# A nanobody against a putative Se/S carrier protein-like domain

The target was the putative Se/S carrier protein-like domain-containing protein from Clostridia.

Target sequence: MEKLKGKEIIIVFRSTHDAIKAKNLLGKEGIPFEVIPTPKEISAECGISLKIEEPLKSQALQILKSWKVRYRDDLL

Starting nanobody, numbered sequentially along the chain: QLQLVESGGGLVQAGGSMRLSCAASGSDTNYYMGWHRQAPGKQRELVAAIVYRVKDYDDSVKGRFTISRDNTKNTVYLQMNSLKVEDTAVYYCARARGFISGWDYWGQGTQVTVSS

Computed backbone of the complex, before any changes:
Amino acid sequence: MEKLKGKEIIIVFRSTHDAIKAKNLLGKEGIPFEVIPTPKEISAECGISLKIEEPLKSQALQILKSWKVRYRDDLL
Amino acid sequence: QLQLVESGGGLVQAGGSMRLSCAASGSDTNYYMGWHRQAPGKQRELVAAIVYRVKDYDDSVKGRFTISRDNTKNTVYLQMNSLKVEDTAVYYCARARGFISGWDYWGQGTQVTVSS
Repeated sequence: MEKLKGKEIIIVFRSTHDAIKAKNLLGKEGIPFEVIPTPKEISAECGISLKIEEPLKSQALQILKSWKVRYRDDLL
Repeated sequence: QLQLVESGGGLVQAGGSMRLSCAASGSDTNYYMGWHRQAPGKQRELVAAIVYRVKDYDDSVKGRFTISRDNTKNTVYLQMNSLKVEDTAVYYCARARGFISGWDYWGQGTQVTVSS
């Protein structure tokens, strides 16, 4: 099961508004995610992040990008 | 409360085809869904899994088995083609919140028997 093996990835957002929009968009699409506090080792002002599994990364980011959600792409 | 009910198993000759269904009730949480099988004397193994639009298969079934999902019926399917005697097993449908975190809901299983 190579396609489904993967690490967790964390999507960090530029604002709380972006994080909430992402949560709603991914939820509507049916992509599983977990809402987590932004990890302490990540320098960010938004304290809310989304955790997803790596096999879903490209499709999740494609959805967020198409809806102009602002996330930290330098951390991915 | 989520319940998973498998159907479609039975007896089939080698080279034949069969489709299993897994109807989910009580919840619409479409996380990971997987088909597992347990042959006599062997451990249960995952043979196919689906999450969103991503599908994957065990090497032993690639090209012969296809997992699919109908969200309008809340049902997951396993189409099994070119069946072999070694595919004989009890097939279980399962759900997981994450691939690594493990399967937390299981059906009761359906027997698939492939005769030579």

Every structure and binding outcome here came from prediction, not measurement.

## CDR2 and the base of CDR3

When the starting binder was mutated from Y to H at position 52, it was predicted to bind less strongly. In CDR2, Y52 had hydrogen-bonded to target E29 and packed against E29, I31, L56 and Q59. The variant could not be placed reliably on the target. Histidine's smaller, more polar ring may have been unable to span this partly hydrophobic patch.

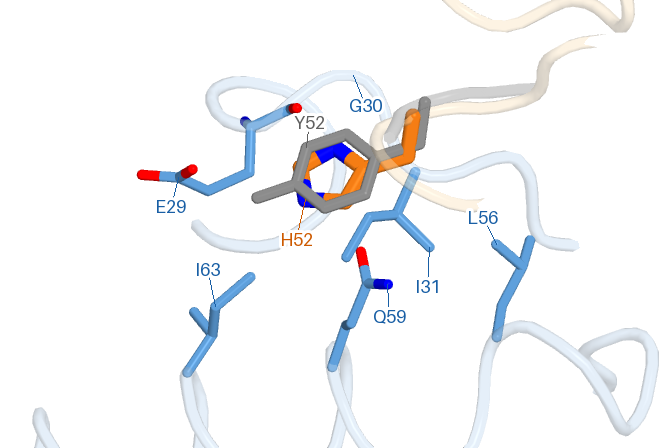
Y to H at position 52, with the old side chain in gray, the new one in orange, and target residues including E29, I31, L56 and Q59 in blue. Each close-up shows one of several predicted models, with close polar atoms joined by dashes; the text counts only contacts that most of the models share.

In our computational screen, R to N at position 97 was predicted to weaken binding. R97, in CDR3, had only grazed target P32, and the variant had no dependable bound model. So faint a contact did not explain the loss.

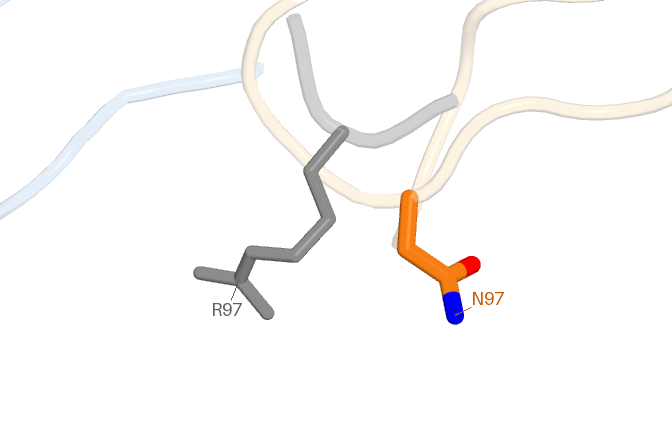
R to N at position 97, with no target residue near enough to be drawn.

In silico, V to S at position 51 lowered the expected affinity sharply. The binder's V51 had rested against target P32 and L56, and no convincing complex emerged with serine. Both target side chains are nonpolar, so a small hydroxyl group was probably a poor substitute for valine's methyl groups.

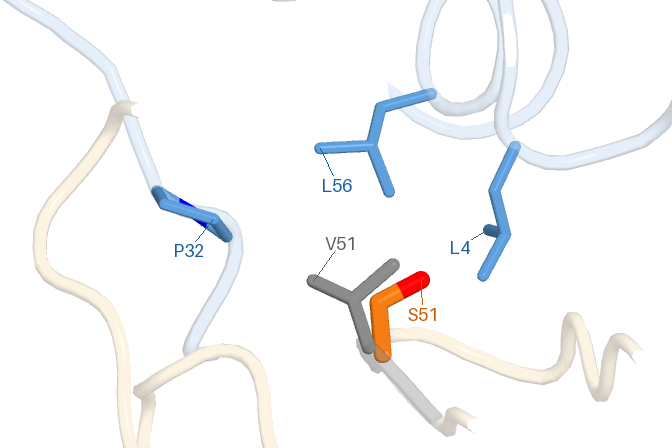
V to S at position 51, laid onto the earlier design's pose beside target L4, P32 and L56.

## The middle of CDR2

The variant with V to L at position 54 probably bound better, according to the prediction, and it replaced the starting design as the baseline. The binder's V54 had reached only target L4, whereas L54 also met P55 and L56. Elsewhere, binder F99 gained contact with target K5, and binder R53 lost its salt bridge to target E29. Leucine's longer reach likely buried enough nonpolar surface to outweigh that loss.

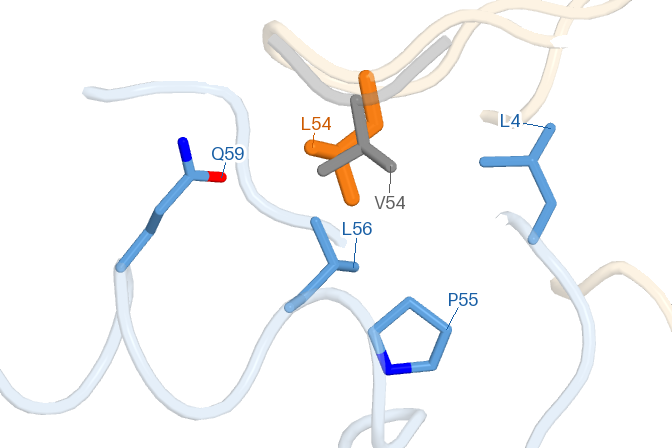
V to L at position 54, with target L4, P55, L56 and Q59.

When this baseline was mutated from Y to R at position 52, it was predicted to bind far less strongly. Arginine formed a salt bridge with target E29 and hydrogen bonds to the E29 backbone and Q59, but tyrosine's packing disappeared. Among other shifts, binder L54 lost touch with target L56. New polar bonds, which must compete with water, apparently could not replace a well-seated aromatic ring.

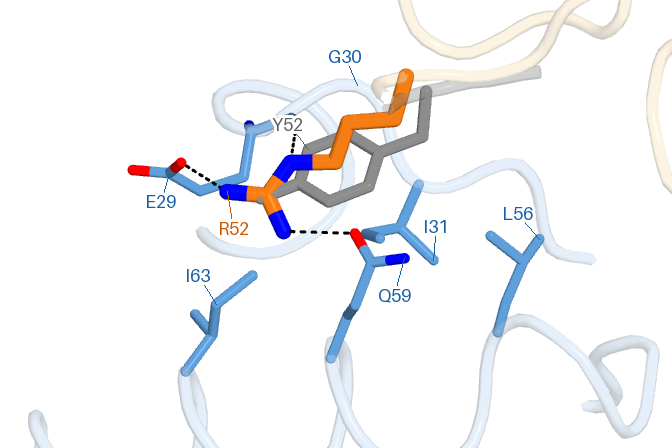
Y to R at position 52, with target E29, I31, L56 and Q59.

Our screen predicted that L to K at position 54 would weaken binding. Lysine kept the contact with target P55 but gave up L4 and L56. CDR3 contacts shifted too, with binder F99 trading target M1 and L4 for E8 and E53. Lysine had the length, but its charged tip probably suited the target's leucines poorly.

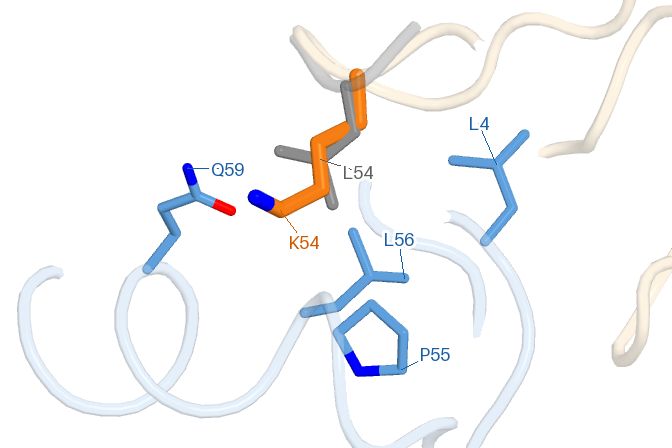
L to K at position 54, with target L4, P55, L56 and Q59.

## Target E53 and the N-terminal segment

In silico, G to S at position 98 raised the expected affinity greatly, and the mutation joined L54 in the baseline. G98, in CDR3, had scarcely reached target E53, whereas serine hydrogen-bonded to it. Binder I100 also gained packing against E53, and binder N30 bonded to the backbone of target I31, although binder Y52 and F99 lost contact with target L56 and K5, respectively. Serine may have helped both by partnering the carboxylate and by making the loop less flexible.

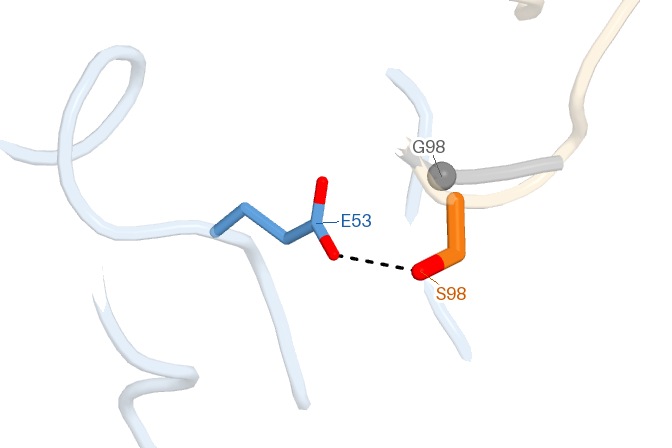
G to S at position 98, with target E53.

The variant with A to W at position 49 probably bound far worse, by the computed ranking. The binder's A49 had lain just within reach of target M1 and L4, and the variant's placement was uncertain. A light contact need not mean spare room: tryptophan may have crowded the target's N-terminus.

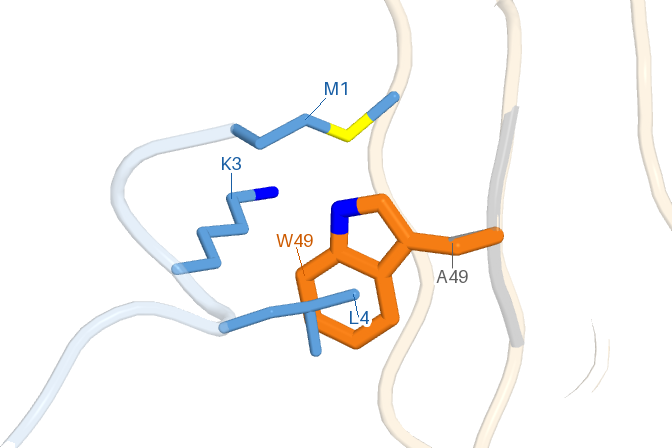
A to W at position 49, laid onto the earlier design's pose beside target M1, K3 and L4.

When the baseline was mutated from L to A at position 54, it was expected to bind much less strongly. No reliable complex was obtained, but alanine was presumably too short to bridge target L4, P55 and L56 as leucine had. Together with valine and lysine, it suggested that this position needed both reach and hydrophobicity.

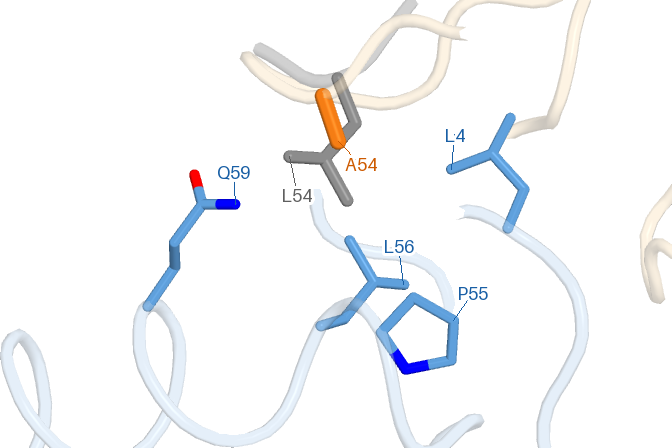
L to A at position 54, with target L4, P55, L56 and Q59.

## The loops around target P32 and E53

In our computational screen, Y to N at position 32 was predicted to weaken binding severely. The binder's Y32, in CDR1, had lain against target P32 and E53 while hydrogen-bonding to E53. The variant had no well-defined binding mode. Asparagine can donate hydrogen bonds, but it probably lacked the length and flat surface to do tyrosine's job.

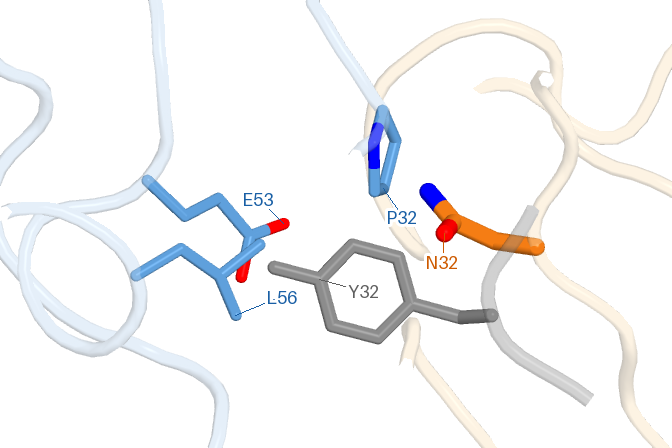
Y to N at binder position 32, with target P32, E53 and L56.

In silico, V to Y at position 51 lowered the predicted affinity steeply. Valine's fit against target P32 and L56 gave way to a model too uncertain to interpret. Since the smaller serine had also fared badly, the site seemed to call for a compact, nonpolar side chain.

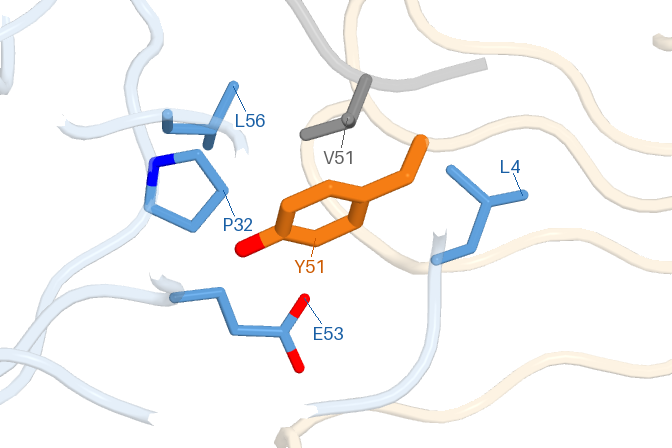
V to Y at position 51, with target L4, P32, E53 and L56.

The variant with Y to H at position 32 probably bound much worse, as modelled. Histidine kept the hydrogen bond and packing with target E53 but lost target P32. The hydrogen bonds from binder S98 to target E53 and from binder N30 to target I31 also vanished, and gains such as a restored salt bridge from binder R53 to target E29 did not compensate. The larger tyrosine may therefore have helped to position its neighbours.

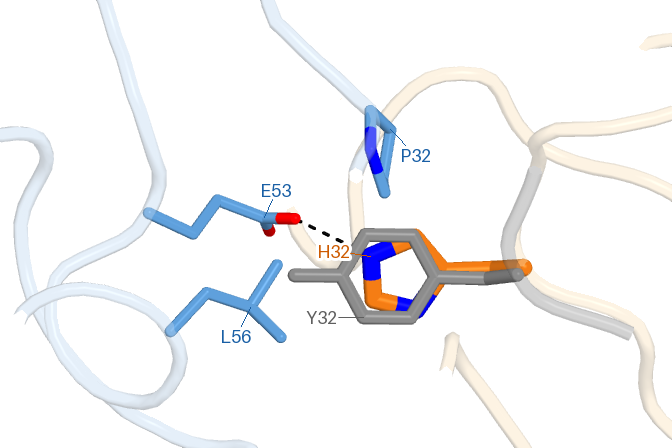
Y to H at binder position 32, with target P32, E53 and L56.

When the binder was mutated from Y to P at position 32, it was predicted to bind far less strongly. No trustworthy bound arrangement was found. Proline offers neither an aromatic face for target P32 nor a hydrogen-bond donor for target E53, and its restricted backbone may also have distorted CDR1.

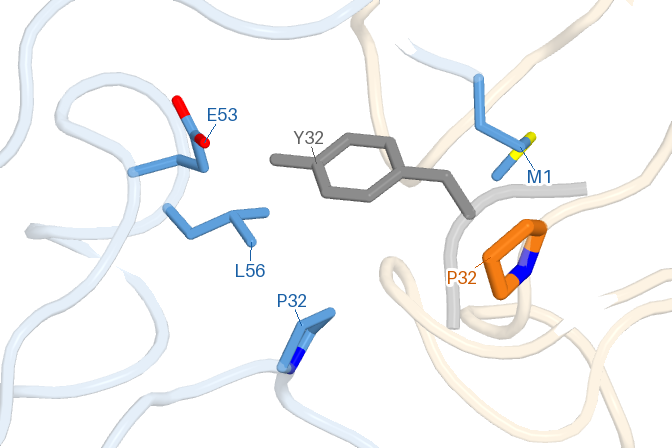
Y to P at binder position 32, with target M1, P32, E53 and L56.

Our screen predicted that I to Y at position 100 would weaken binding greatly. In CDR3, I100 had packed against target K7, E8 and E53, with its backbone hydrogen-bonded to E53. Tyrosine instead touched target G6 and bonded to its backbone, while binder N30 lost its bond to target I31. The bulkier ring apparently could not occupy isoleucine's place, and G6 seemed a poor exchange for E53.

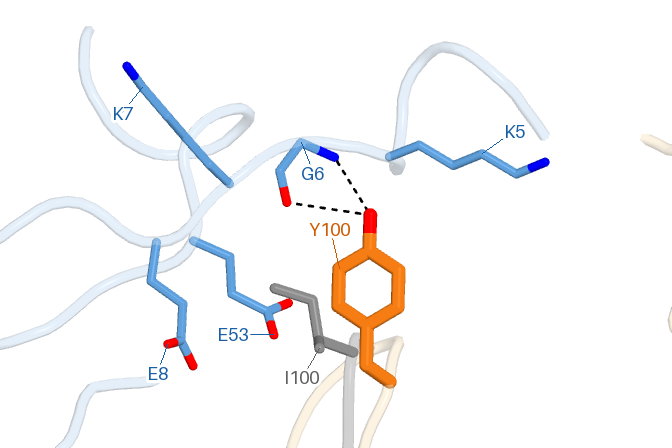
I to Y at position 100, with target K5, G6, K7, E8 and E53.

In silico, Y to E at position 31 caused a large fall in expected affinity. The binder's Y31 had merely brushed target P32, and the variant could not be positioned with confidence, so the contacts left the result unexplained. The ring may have supported the loop, or a negative charge may have been unwelcome near the target's glutamates.

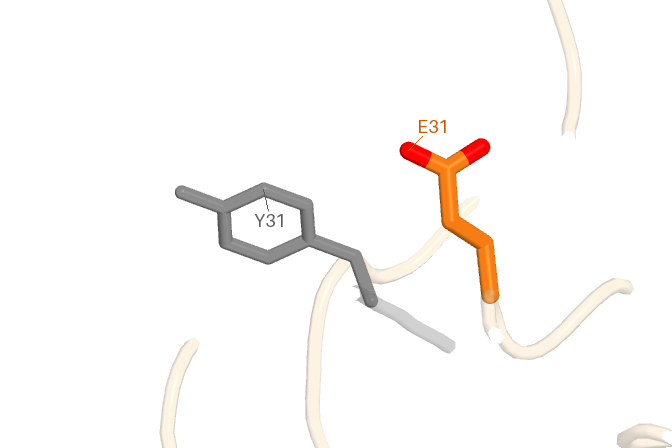
Y to E at position 31, with no target residue near enough to be drawn.

## The edge of CDR1 and the CDR2 face

The variant with D to I at position 28 probably bound better, according to the prediction, and I28 was carried forward with L54 and S98. Neither residue at this CDR1 position touched the target consistently, so no direct contact accounted for the gain. A change in loop shape or the removal of a negative charge may have contributed.

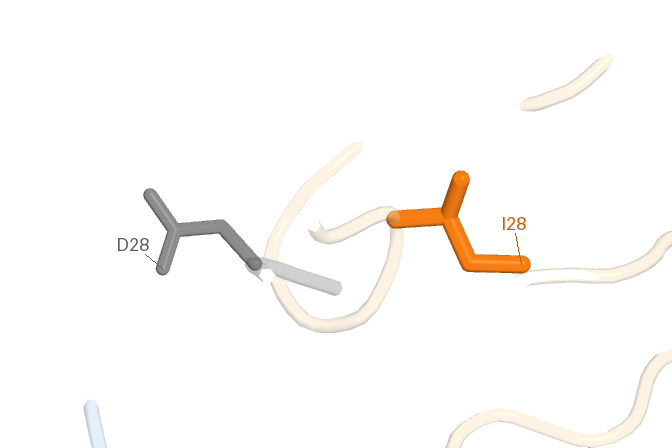
D to I at position 28, with the old binder laid onto the new pose and no target residue near enough to be drawn.

When this baseline was mutated from Y to N at position 52, it was expected to bind much less strongly. Y52 had engaged target E29, I31, L56 and Q59, whereas asparagine made no lasting contact and the binder sat differently on the target. As with histidine and arginine, polar groups seemed unable to stand in for tyrosine's broad ring.

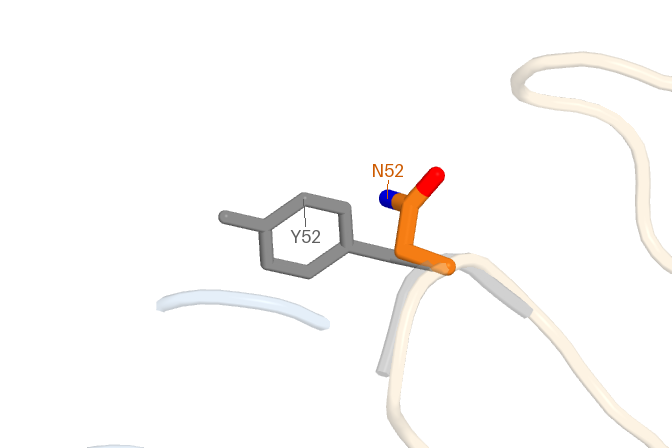
Y to N at position 52, with the old binder laid onto the new pose and no target residue near enough to be drawn.

In our computational screen, V to W at position 51 was predicted to weaken binding sharply. The variant yielded no credible complex. Like tyrosine, tryptophan was probably too large for the space that valine had filled against target P32 and L56, so hydrophobicity alone seemed insufficient.

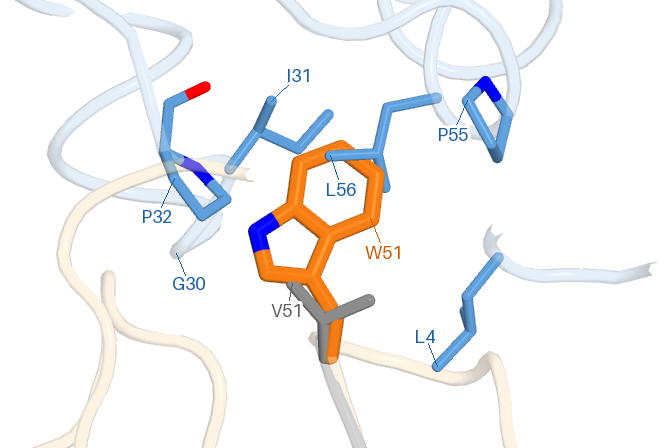
V to W at position 51, laid onto the earlier design's pose beside target residues including L4, I31, P32 and L56.

In silico, D to E at position 58 left the expected affinity about the same, and the baseline kept D58. Both side chains made only glancing contact with target M1. Lengthening a peripheral residue while keeping its charge presumably changed little.

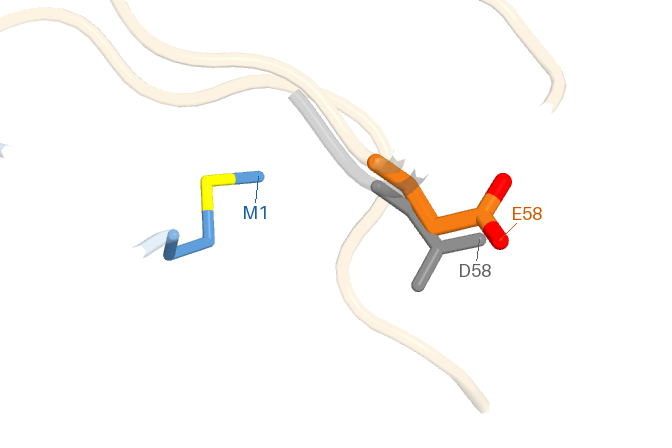
D to E at position 58, with target M1.

## The interface as a whole

The best design in the series combined V to L at position 54, G to S at position 98 and D to I at position 28. It was predicted to bind far better than the start, with a confidently modelled interface.

Its sequence was: QLQLVESGGGLVQAGGSMRLSCAASGSITNYYMGWHRQAPGKQRELVAAIVYRLKDYDDSVKGRFTISRDNTKNTVYLQMNSLKVEDTAVYYCARARSFISGWDYWGQGTQVTVSS

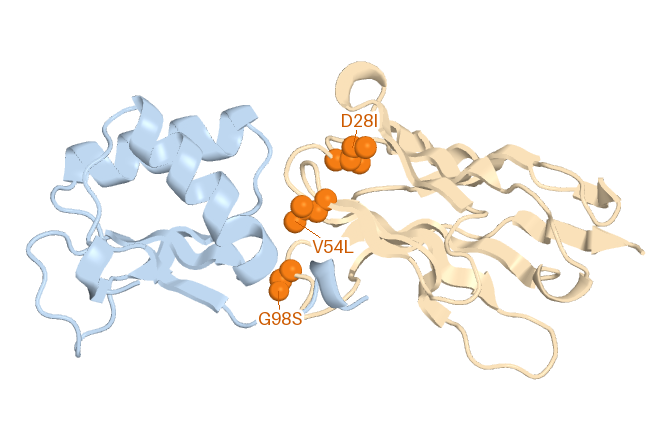
The whole final complex, with the target in pale blue, the binder in pale orange and the side chains that differ from the start as orange spheres.

The predictions favored closely fitted nonpolar side chains in CDR2, gathered around target L56. These were a compact valine at binder position 51, which also met target P32, and a longer leucine at 54, which extended to target L4, P55 and Q59. Beside them, tyrosine at 52 combined ring packing with a hydrogen bond to target E29.

They also favored surrounding target E53 with hydrogen-bond donors: tyrosine at binder position 32, serine at 98, and the backbones of F99 and I100, with the isoleucine side chain lying against target K7 and E8. Binder L46 and D56 held the target's N-terminus, and binder N30 bonded to the backbone of target G27 and I31, though none of these, nor F99, was varied.

The changes to avoid, by these predictions, were a polar or bulky residue at binder position 51, a short or charged one at 54, large rings at 49 or 100, and replacement of Y32 or Y52, even by residues that still made hydrogen bonds. Binder Y31 and R97 were also best retained, despite how little they touched the target.